Engineer: The target is Polymerase nucleotidyl transferase domain-containing protein, possibly just one domain of it.

Target sequence: MSKIATVEDGVRLCKQLYPLLKTVGLFPALSGGLLYKEGERKDIDIVIFRHRQDLEAFEMNDVIVQVCFKACGVEITNFYGFVTKAKWEGFDVDFFNPETKITNLEDVYE

Starting minibinder: GEEIEIIEVQFGDYRLVFEIDRSKKDKNGNIFVKMILEAPDPDDPDKYVEVSSQNFPVPPNFSLLFIDENGNEVRFRLPQ

A model of the two together, with the target as the first chain:
């Protein structure tokens, strides 16, 4: 059973992720229902942006990205292309890479 | 484009430039936003240079909250 998140929880996660992701050319931003909807929130939604243009688009399953997530206690549970599902401190977290392109292996939803 | 709206947001040393193109929508009504990340030129700190850009669809009430390691917050909100 997942915890119900607040904006403060999302902010705290982004603060922890920022210095680590920045070392690998990325940075996070909070988005989704925590920011622009009311009511209970099941998910923390975070967009990950690429900081370095001289590198090709990153993937959430890259080893160096996984090390950053693991160091913050983020456990990736599923990769669905555009969205990557994770757990953090009992919260459900969705990570989004706006540069992800849909491939033939990109399945949609469940 | 005569309909491109530009919004600049300062996040730490970065300047985030959002180009909003309302003339293009996907089938869900999302519009496209291009975020250009700019940083000071190491050879001329009075200038900014582009270090990345990303173009992505967003819903009409979209916003982003950027938070650094010290808790400083900067918000982008898509204008209505």
């Amino acid at each position: 059973m997942s915890k119900i998140a607040t904006v403060e929880d999302g902010v705290r996660l982004c603060k922890q992720l920022y210095p680590l992701l920045k070392t690998v050319g990325l940075f996070p931003a909070l988005s989704g229902g925590l920011l622009y909807k009311e009511g209970e929130r099941k998910d923390i939604d975070i967009v990950i942006f690429r900081h370095r243009q001289d590198l090709e688009a990153f993937e959430m399953n890259d080893v160096i990205v996984q090390v950053c997530f693991k160091a913050c206690g983020v456990e990736i549970t599923n990769f669905y292309g555009f969205v990557t599902k994770a757990k953090w401190e009992g919260f459900d977290v969705d990570f989004f890479n706006p540069e992800t392109k849909i491939t033939n292996l990109e399945d949609v939803y469940e | 484009g005569e309909e491109i709206e530009i919004i600049e947001v300062q996040f730490g040393d970065y300047r985030l430039v959002f180009e909003i193109d309302r003339s293009k929508k996907d089938k869900n009504g999302n519009i496209f936003v291009k975020m250009i990340l700019e940083a000071p030129d190491p050879d001329d700190p009075d200038k900014y240079v582009e270090v990345s850009s990303q173009n992505f669809p967003v819903p009409p009430n979209f916003s982003l909250l950027f938070i650094d390691e010290n808790g400083n917050e900067v918000r982008f909100r898509l204008p209505q």

Analyst: All structures and effects here are predicted, with no measured binding data behind them.

Engineer: What does Ser52Asp do in the binder's fourth strand?

Analyst: It reduces predicted binding. Serine hydrogen-bonds to the backbone of target Arg50, whereas aspartate bonds to that of Arg52. Binder Val51 loses its backbone pairing with target Gln53, so the charged side chain may disturb how this strand lines up.

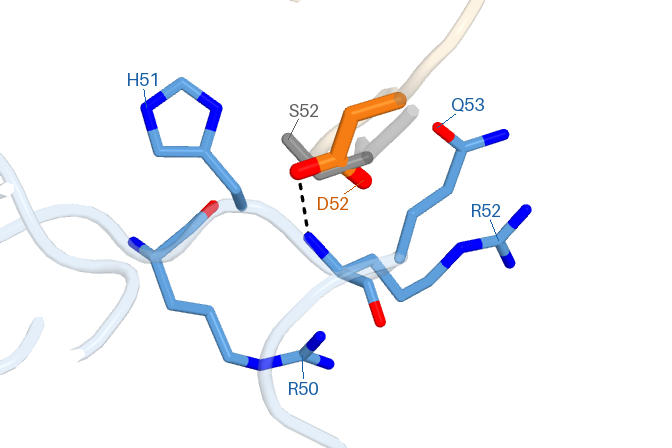
Binder edit Ser52Asp beside target Arg50, His51, Arg52 and Gln53, with the old side chain gray, the new one orange and target residues blue. In every panel, a dashed line is a polar contact in that particular model; some don't hold up in repeat predictions, and the text doesn't count them.

Engineer: And Leu65Phe, in the fifth strand?

Analyst: Predicted binding is greatly reduced. Leucine pairs its backbone with target Leu30 and nestles against Leu30 and Leu35. Phenylalanine keeps these contacts and reaches target Val11 and Cys14, but binder Leu64, Ile67 and Asp68 lose contacts. The ring probably crowds its neighbors.

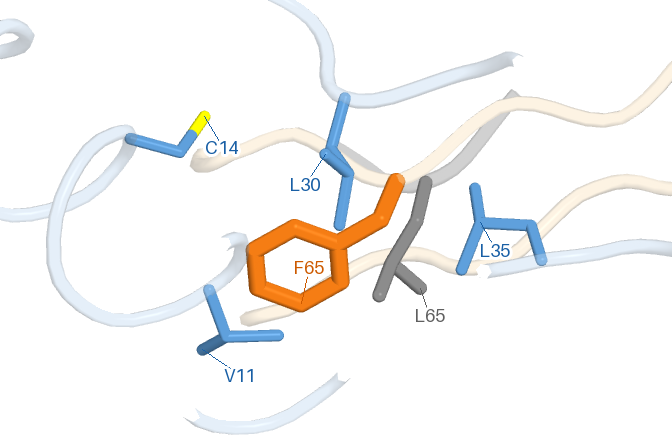
Leu65Phe among target Val11, Cys14, Leu30 and Leu35.

Engineer: What about Tyr14Phe in the second strand, with Ser53Ala in the fourth?

Analyst: Together they leave predicted binding essentially unchanged. Phenylalanine rests against target His51 where tyrosine made a hydrogen bond, and alanine gives up serine's faint contacts. Neither hydroxyl seems essential, and the starting sequence remains the best design so far.

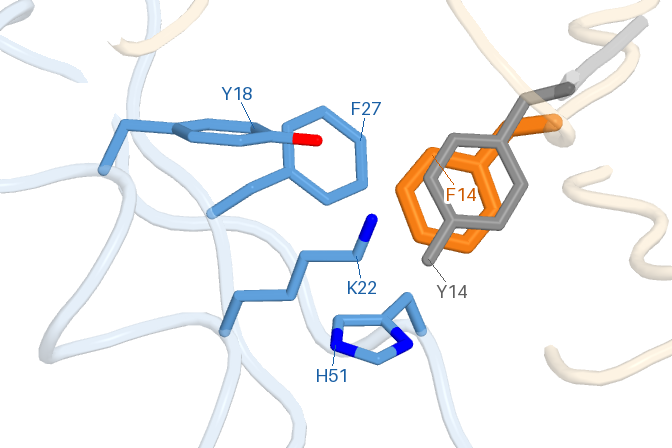
Tyr14Phe near target Tyr18, Lys22, Phe27 and His51.

Engineer: How does the loop edit Phe62Gln fare?

Analyst: Predicted binding is reduced. Phenylalanine only grazes target Ser31 and Tyr36. Glutamine adds a hydrogen bond to Ser31, but binder Ser63 loses its own bond there, and Asn61 leaves target Tyr36. The ring may help hold the loop's shape.

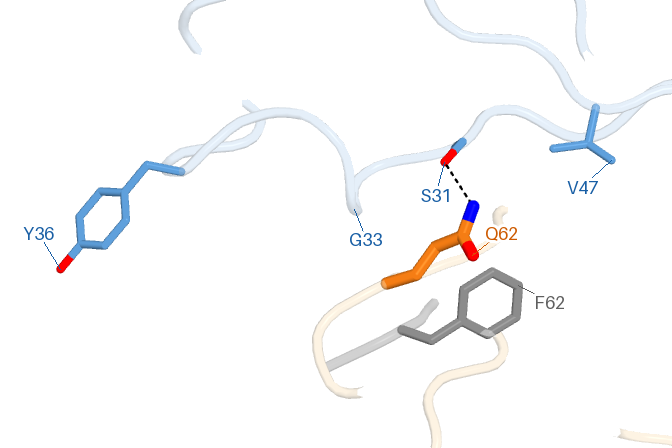
Phe62Gln near target Ser31, Gly33, Tyr36 and Val47.

Engineer: Suppose Pro59Val, in a loop, comes with Phe66Glu, in the fifth strand.

Analyst: The pair greatly reduces predicted binding, and no reliable bound arrangement emerges. Pro59 only brushed target Tyr36, while Phe66 lay on target Phe27, Ala29 and Phe49. A charge on that hydrophobic patch is the likelier cause, though this variant cannot separate the edits.

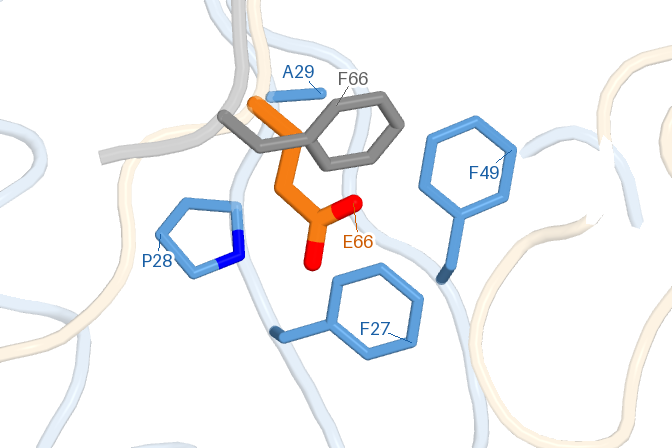
Phe66Glu with target Phe27, Pro28, Ala29 and Phe49.

Engineer: What happens with Phe11Met in the first strand, plus Leu65Trp?

Analyst: Predicted binding is sharply reduced, and the binder's placement becomes uncertain. Methionine removes the ring that leaned on target Tyr18, while tryptophan brings much more bulk to the site by target Leu30 and Leu35. Either could contribute.

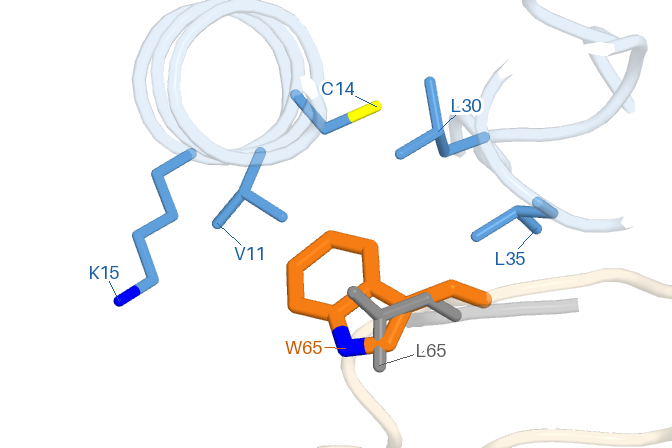
Leu65Trp with target Val11, Cys14, Lys15, Leu30 and Leu35.

Engineer: And Phe66Gln by itself?

Analyst: That greatly reduces predicted binding, leaving no dependable model of the complex. Even an uncharged polar side chain appears unable to replace the ring against target Phe27, Ala29 and Phe49.

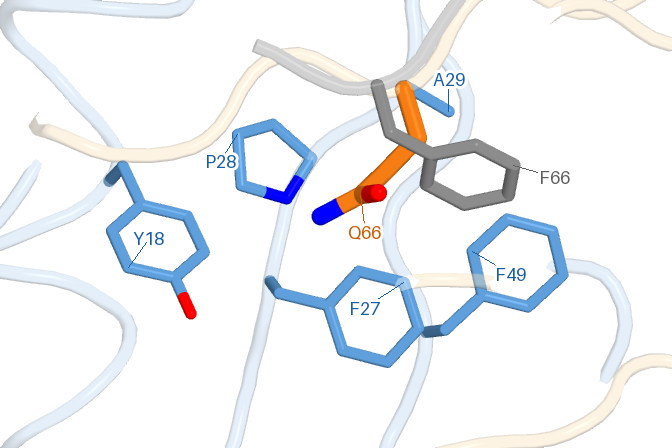
Phe66Gln with target Tyr18, Phe27, Pro28, Ala29 and Phe49.

Engineer: How about Leu64Lys in the fifth strand, with Gly71Ala in a loop?

Analyst: Predicted binding is heavily reduced, with no convincing docked position. Leu64 covered target Ala29, Val47 and Phe49, whereas Gly71 hardly met target Lys15. Burying lysine's charge is a plausible cost, but losing glycine's flexibility could also matter.

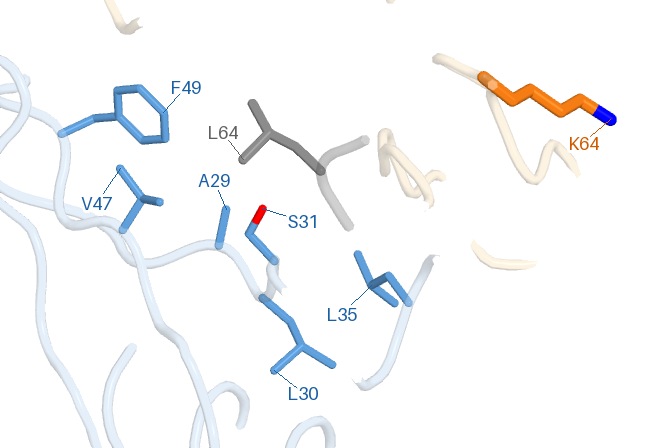
Leu64Lys laid onto the earlier design's pose, by target Ala29, Leu30, Ser31, Leu35, Val47 and Phe49.

Engineer: What does Gln54Asn do in the fourth strand?

Analyst: It leaves predicted binding about the same. The shorter asparagine still touches target Phe49, but loses glutamine's contact with Glu99 and its hydrogen bond to the Arg50 backbone. Those look dispensable, though the edit is not kept.

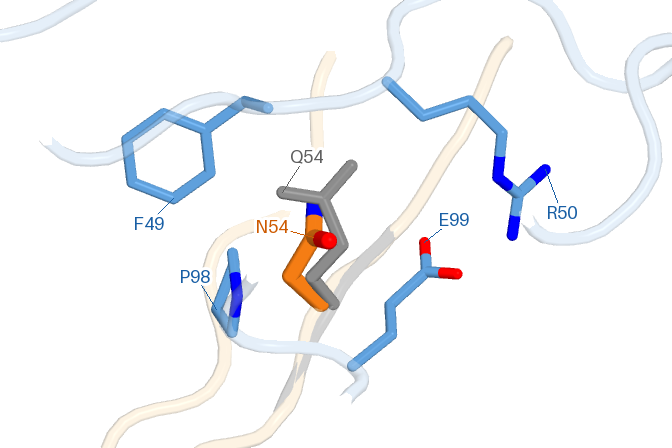
Gln54Asn near target Phe49, Arg50, Pro98 and Glu99.

Engineer: And Leu64Glu together with Leu65Pro?

Analyst: Predicted binding is greatly reduced, and the binder cannot be placed with confidence. Glutamate brings charge to the nonpolar surface around target Val47, and proline lacks the backbone NH that strand pairing with target Leu30 would normally use. Either might be enough.

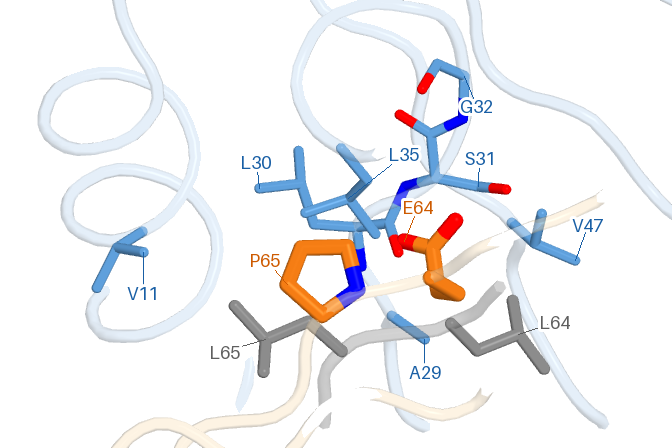
Leu64Glu and Leu65Pro laid onto the earlier design's pose, by target Val11, Ala29, Leu30, Ser31, Gly32, Leu35 and Val47.

Engineer: What about Asp68Ser and Glu69Tyr, in the loop after that strand?

Analyst: They reduce predicted binding by a wide margin. Both original residues touched the target's helical Tyr18, with Glu69 also reaching Pro19. Tyrosine keeps only Tyr18, which serine scarcely meets. The binder shifts, losing its hydrogen bonds to target His51 and Gln53, so the disturbance seems to spread beyond the loop.

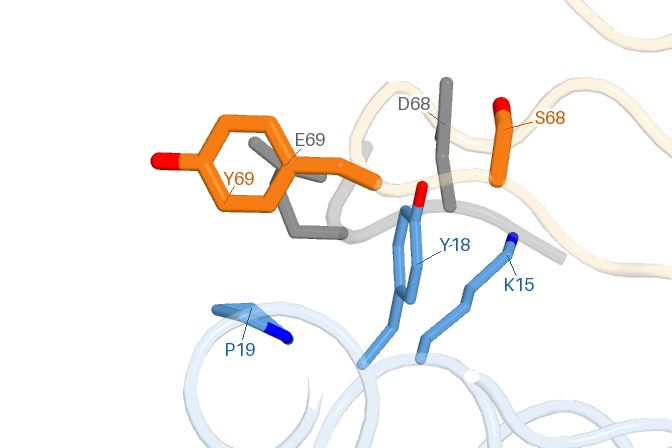
Asp68Ser and Glu69Tyr beside target Lys15, Tyr18 and Pro19.

Engineer: How does Met35Leu in the third strand do alongside Phe62Tyr?

Analyst: Predicted binding is effectively unchanged. Leucine meets target Phe49 as methionine did, and tyrosine, like phenylalanine, only skims target Ser31 and Tyr36, now Val47 too. Both edits preserve side-chain character, which may explain the tolerance. Neither is carried forward.

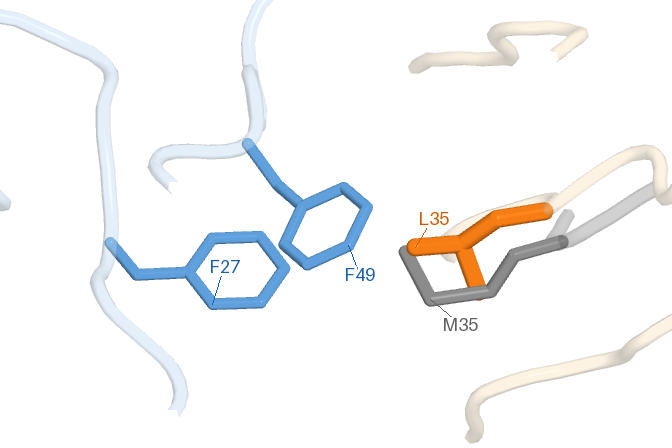
Met35Leu beside target Phe27 and Phe49.

Engineer: And Leu65Trp alone?

Analyst: On its own it greatly reduces predicted binding. Tryptophan keeps leucine's contacts and adds target Val11, Cys14 and Lys15, but the binder moves and its Leu64 comes off target Ala29. As with phenylalanine, more contact here seems to cost fit elsewhere.

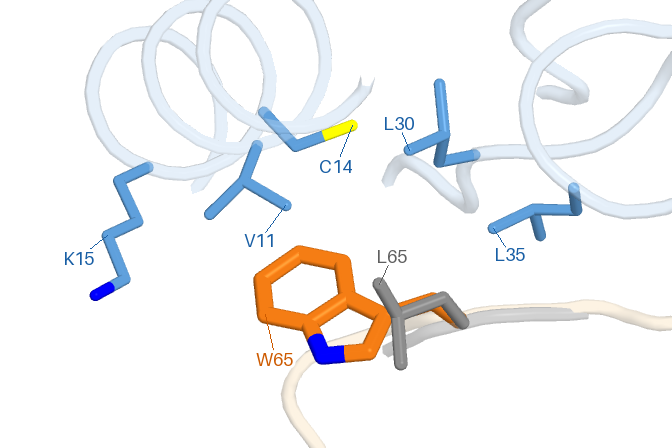
Leu65Trp among target Val11, Cys14, Lys15, Leu30 and Leu35.

Engineer: What of Glu69Tyr alone?

Analyst: Predicted binding stays about level, so the starting sequence is still the best design so far. Tyrosine trades target Tyr18 and Pro19 for Lys22 and His51, hydrogen-bonding to the latter. The earlier paired loss therefore probably involves Asp68Ser, alone or in combination.

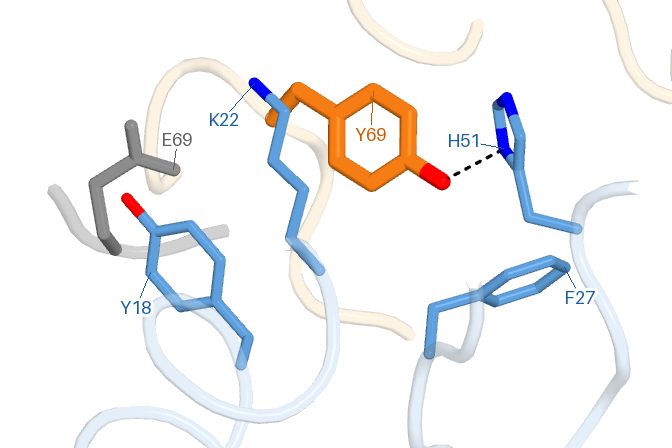
Glu69Tyr with the old binder laid onto the new pose, near target Tyr18, Lys22, Phe27 and His51.

Engineer: How does Phe66Arg compare?

Analyst: Predicted binding is severely reduced. Arginine still touches target Phe27 but leaves Ala29 and Phe49, and the binder shifts, breaking its backbone pairing with target Gln53. Together with the glutamine result, this suggests the patch needs a hydrophobic partner.

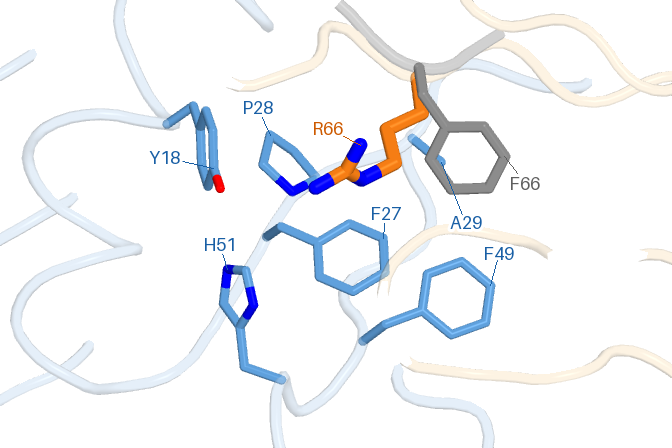
Phe66Arg with target Tyr18, Phe27, Pro28, Ala29, Phe49 and His51.

Engineer: What do Asp68Pro and Glu73Asp do?

Analyst: They improve predicted binding, making this variant the best design so far. Proline touches target Tyr18 less than aspartate did, and position 73 still only grazes target Val11. Elsewhere, binder Phe11 gains target Phe27, and Ser53 gains a backbone hydrogen bond to target Arg50. Proline may stiffen the loop, but the local contacts don't explain the gain, and neither edit can take sole credit.

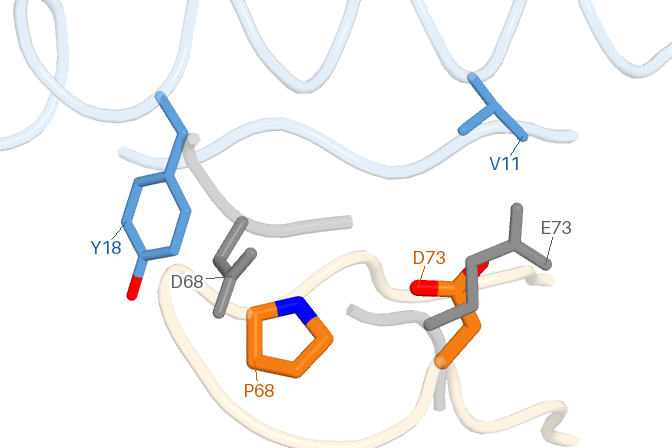
Asp68Pro and Glu73Asp with target Val11 and Tyr18.

Engineer: From there, what about Ser53Thr with Pro68Asp?

Analyst: Predicted binding is reduced, so Ser53 and Pro68 stay. Threonine loses serine's backbone hydrogen bonds to target Arg50 and Gln53. Aspartate regains target Tyr18, but binder Glu69 loses its salt bridge to target Lys22. Either threonine's branching or a looser loop could be responsible.

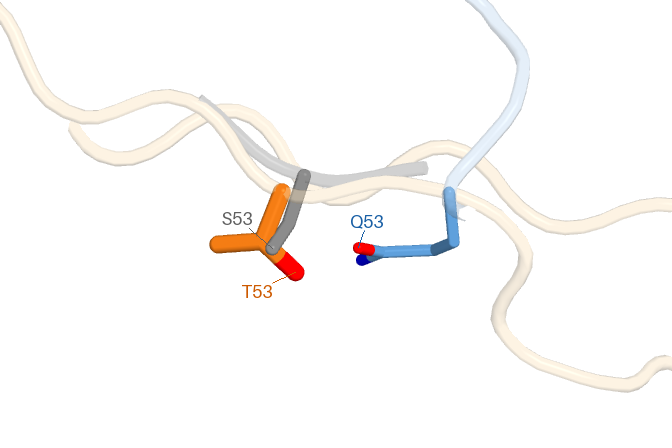
Ser53Thr beside target Gln53.

Engineer: And Leu64Tyr?

Analyst: This edit improves predicted binding and is kept. In the best design so far, leucine touches target Val47 and Phe49. Tyrosine holds on to Val47 and exchanges Phe49 for Ser31. A ring with a polar tip may suit this border between nonpolar and polar surface, though no hydrogen bond from it is predicted.

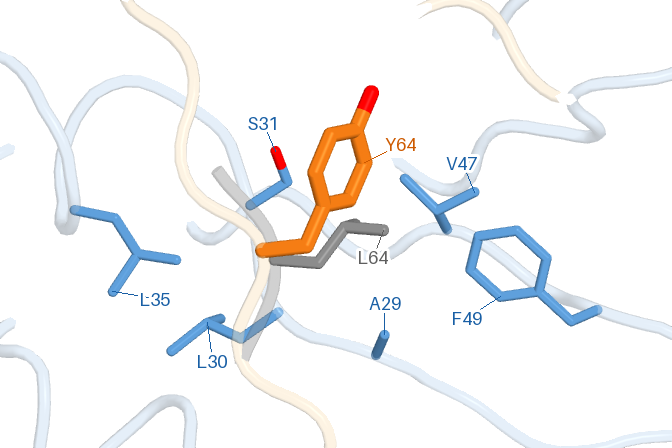
Leu64Tyr among target Ala29, Leu30, Ser31, Leu35, Val47 and Phe49.

Engineer: Which design is best overall?

Analyst: The one carrying Leu64Tyr, Asp68Pro and Glu73Asp. Its predicted binding is greatly improved over the start, and its interface is modelled with confidence.

Final sequence: GEEIEIIEVQFGDYRLVFEIDRSKKDKNGNIFVKMILEAPDPDDPDKYVEVSSQNFPVPPNFSYLFIPENGNDVRFRLPQ

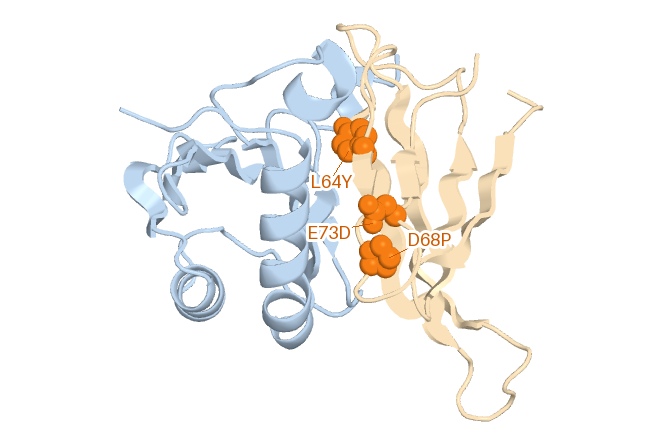
The whole final complex, with the target pale blue, the binder pale orange and side chains that differ from the start as orange spheres.

Engineer: What does this target want from a binder?

Analyst: The predictions favor an interface built on binder positions 64 to 66. Position 64 does best with tyrosine against target Ser31 and Val47. Position 65 suits a leucine-sized side chain, with its backbone paired to target Leu30. Position 66 favors phenylalanine on target Phe27, Ala29 and Phe49.

Around that core, the favored design keeps a small, neutral Ser52 beside the backbone pairing with target Gln53, and an aromatic residue at 62. Binder Phe11 and Ile67 rest on the target's helix, with Pro68 and Asp73 supported only as a pair. Positions 14, 35, 54 and 69 tolerate the replacements tried.

The predictions argue against large rings at 65, polar or charged residues at 66, aspartate at 52 and glutamine at 62. Charge at 64, proline at 65 and serine at 68 also look risky, though each appears only alongside another edit.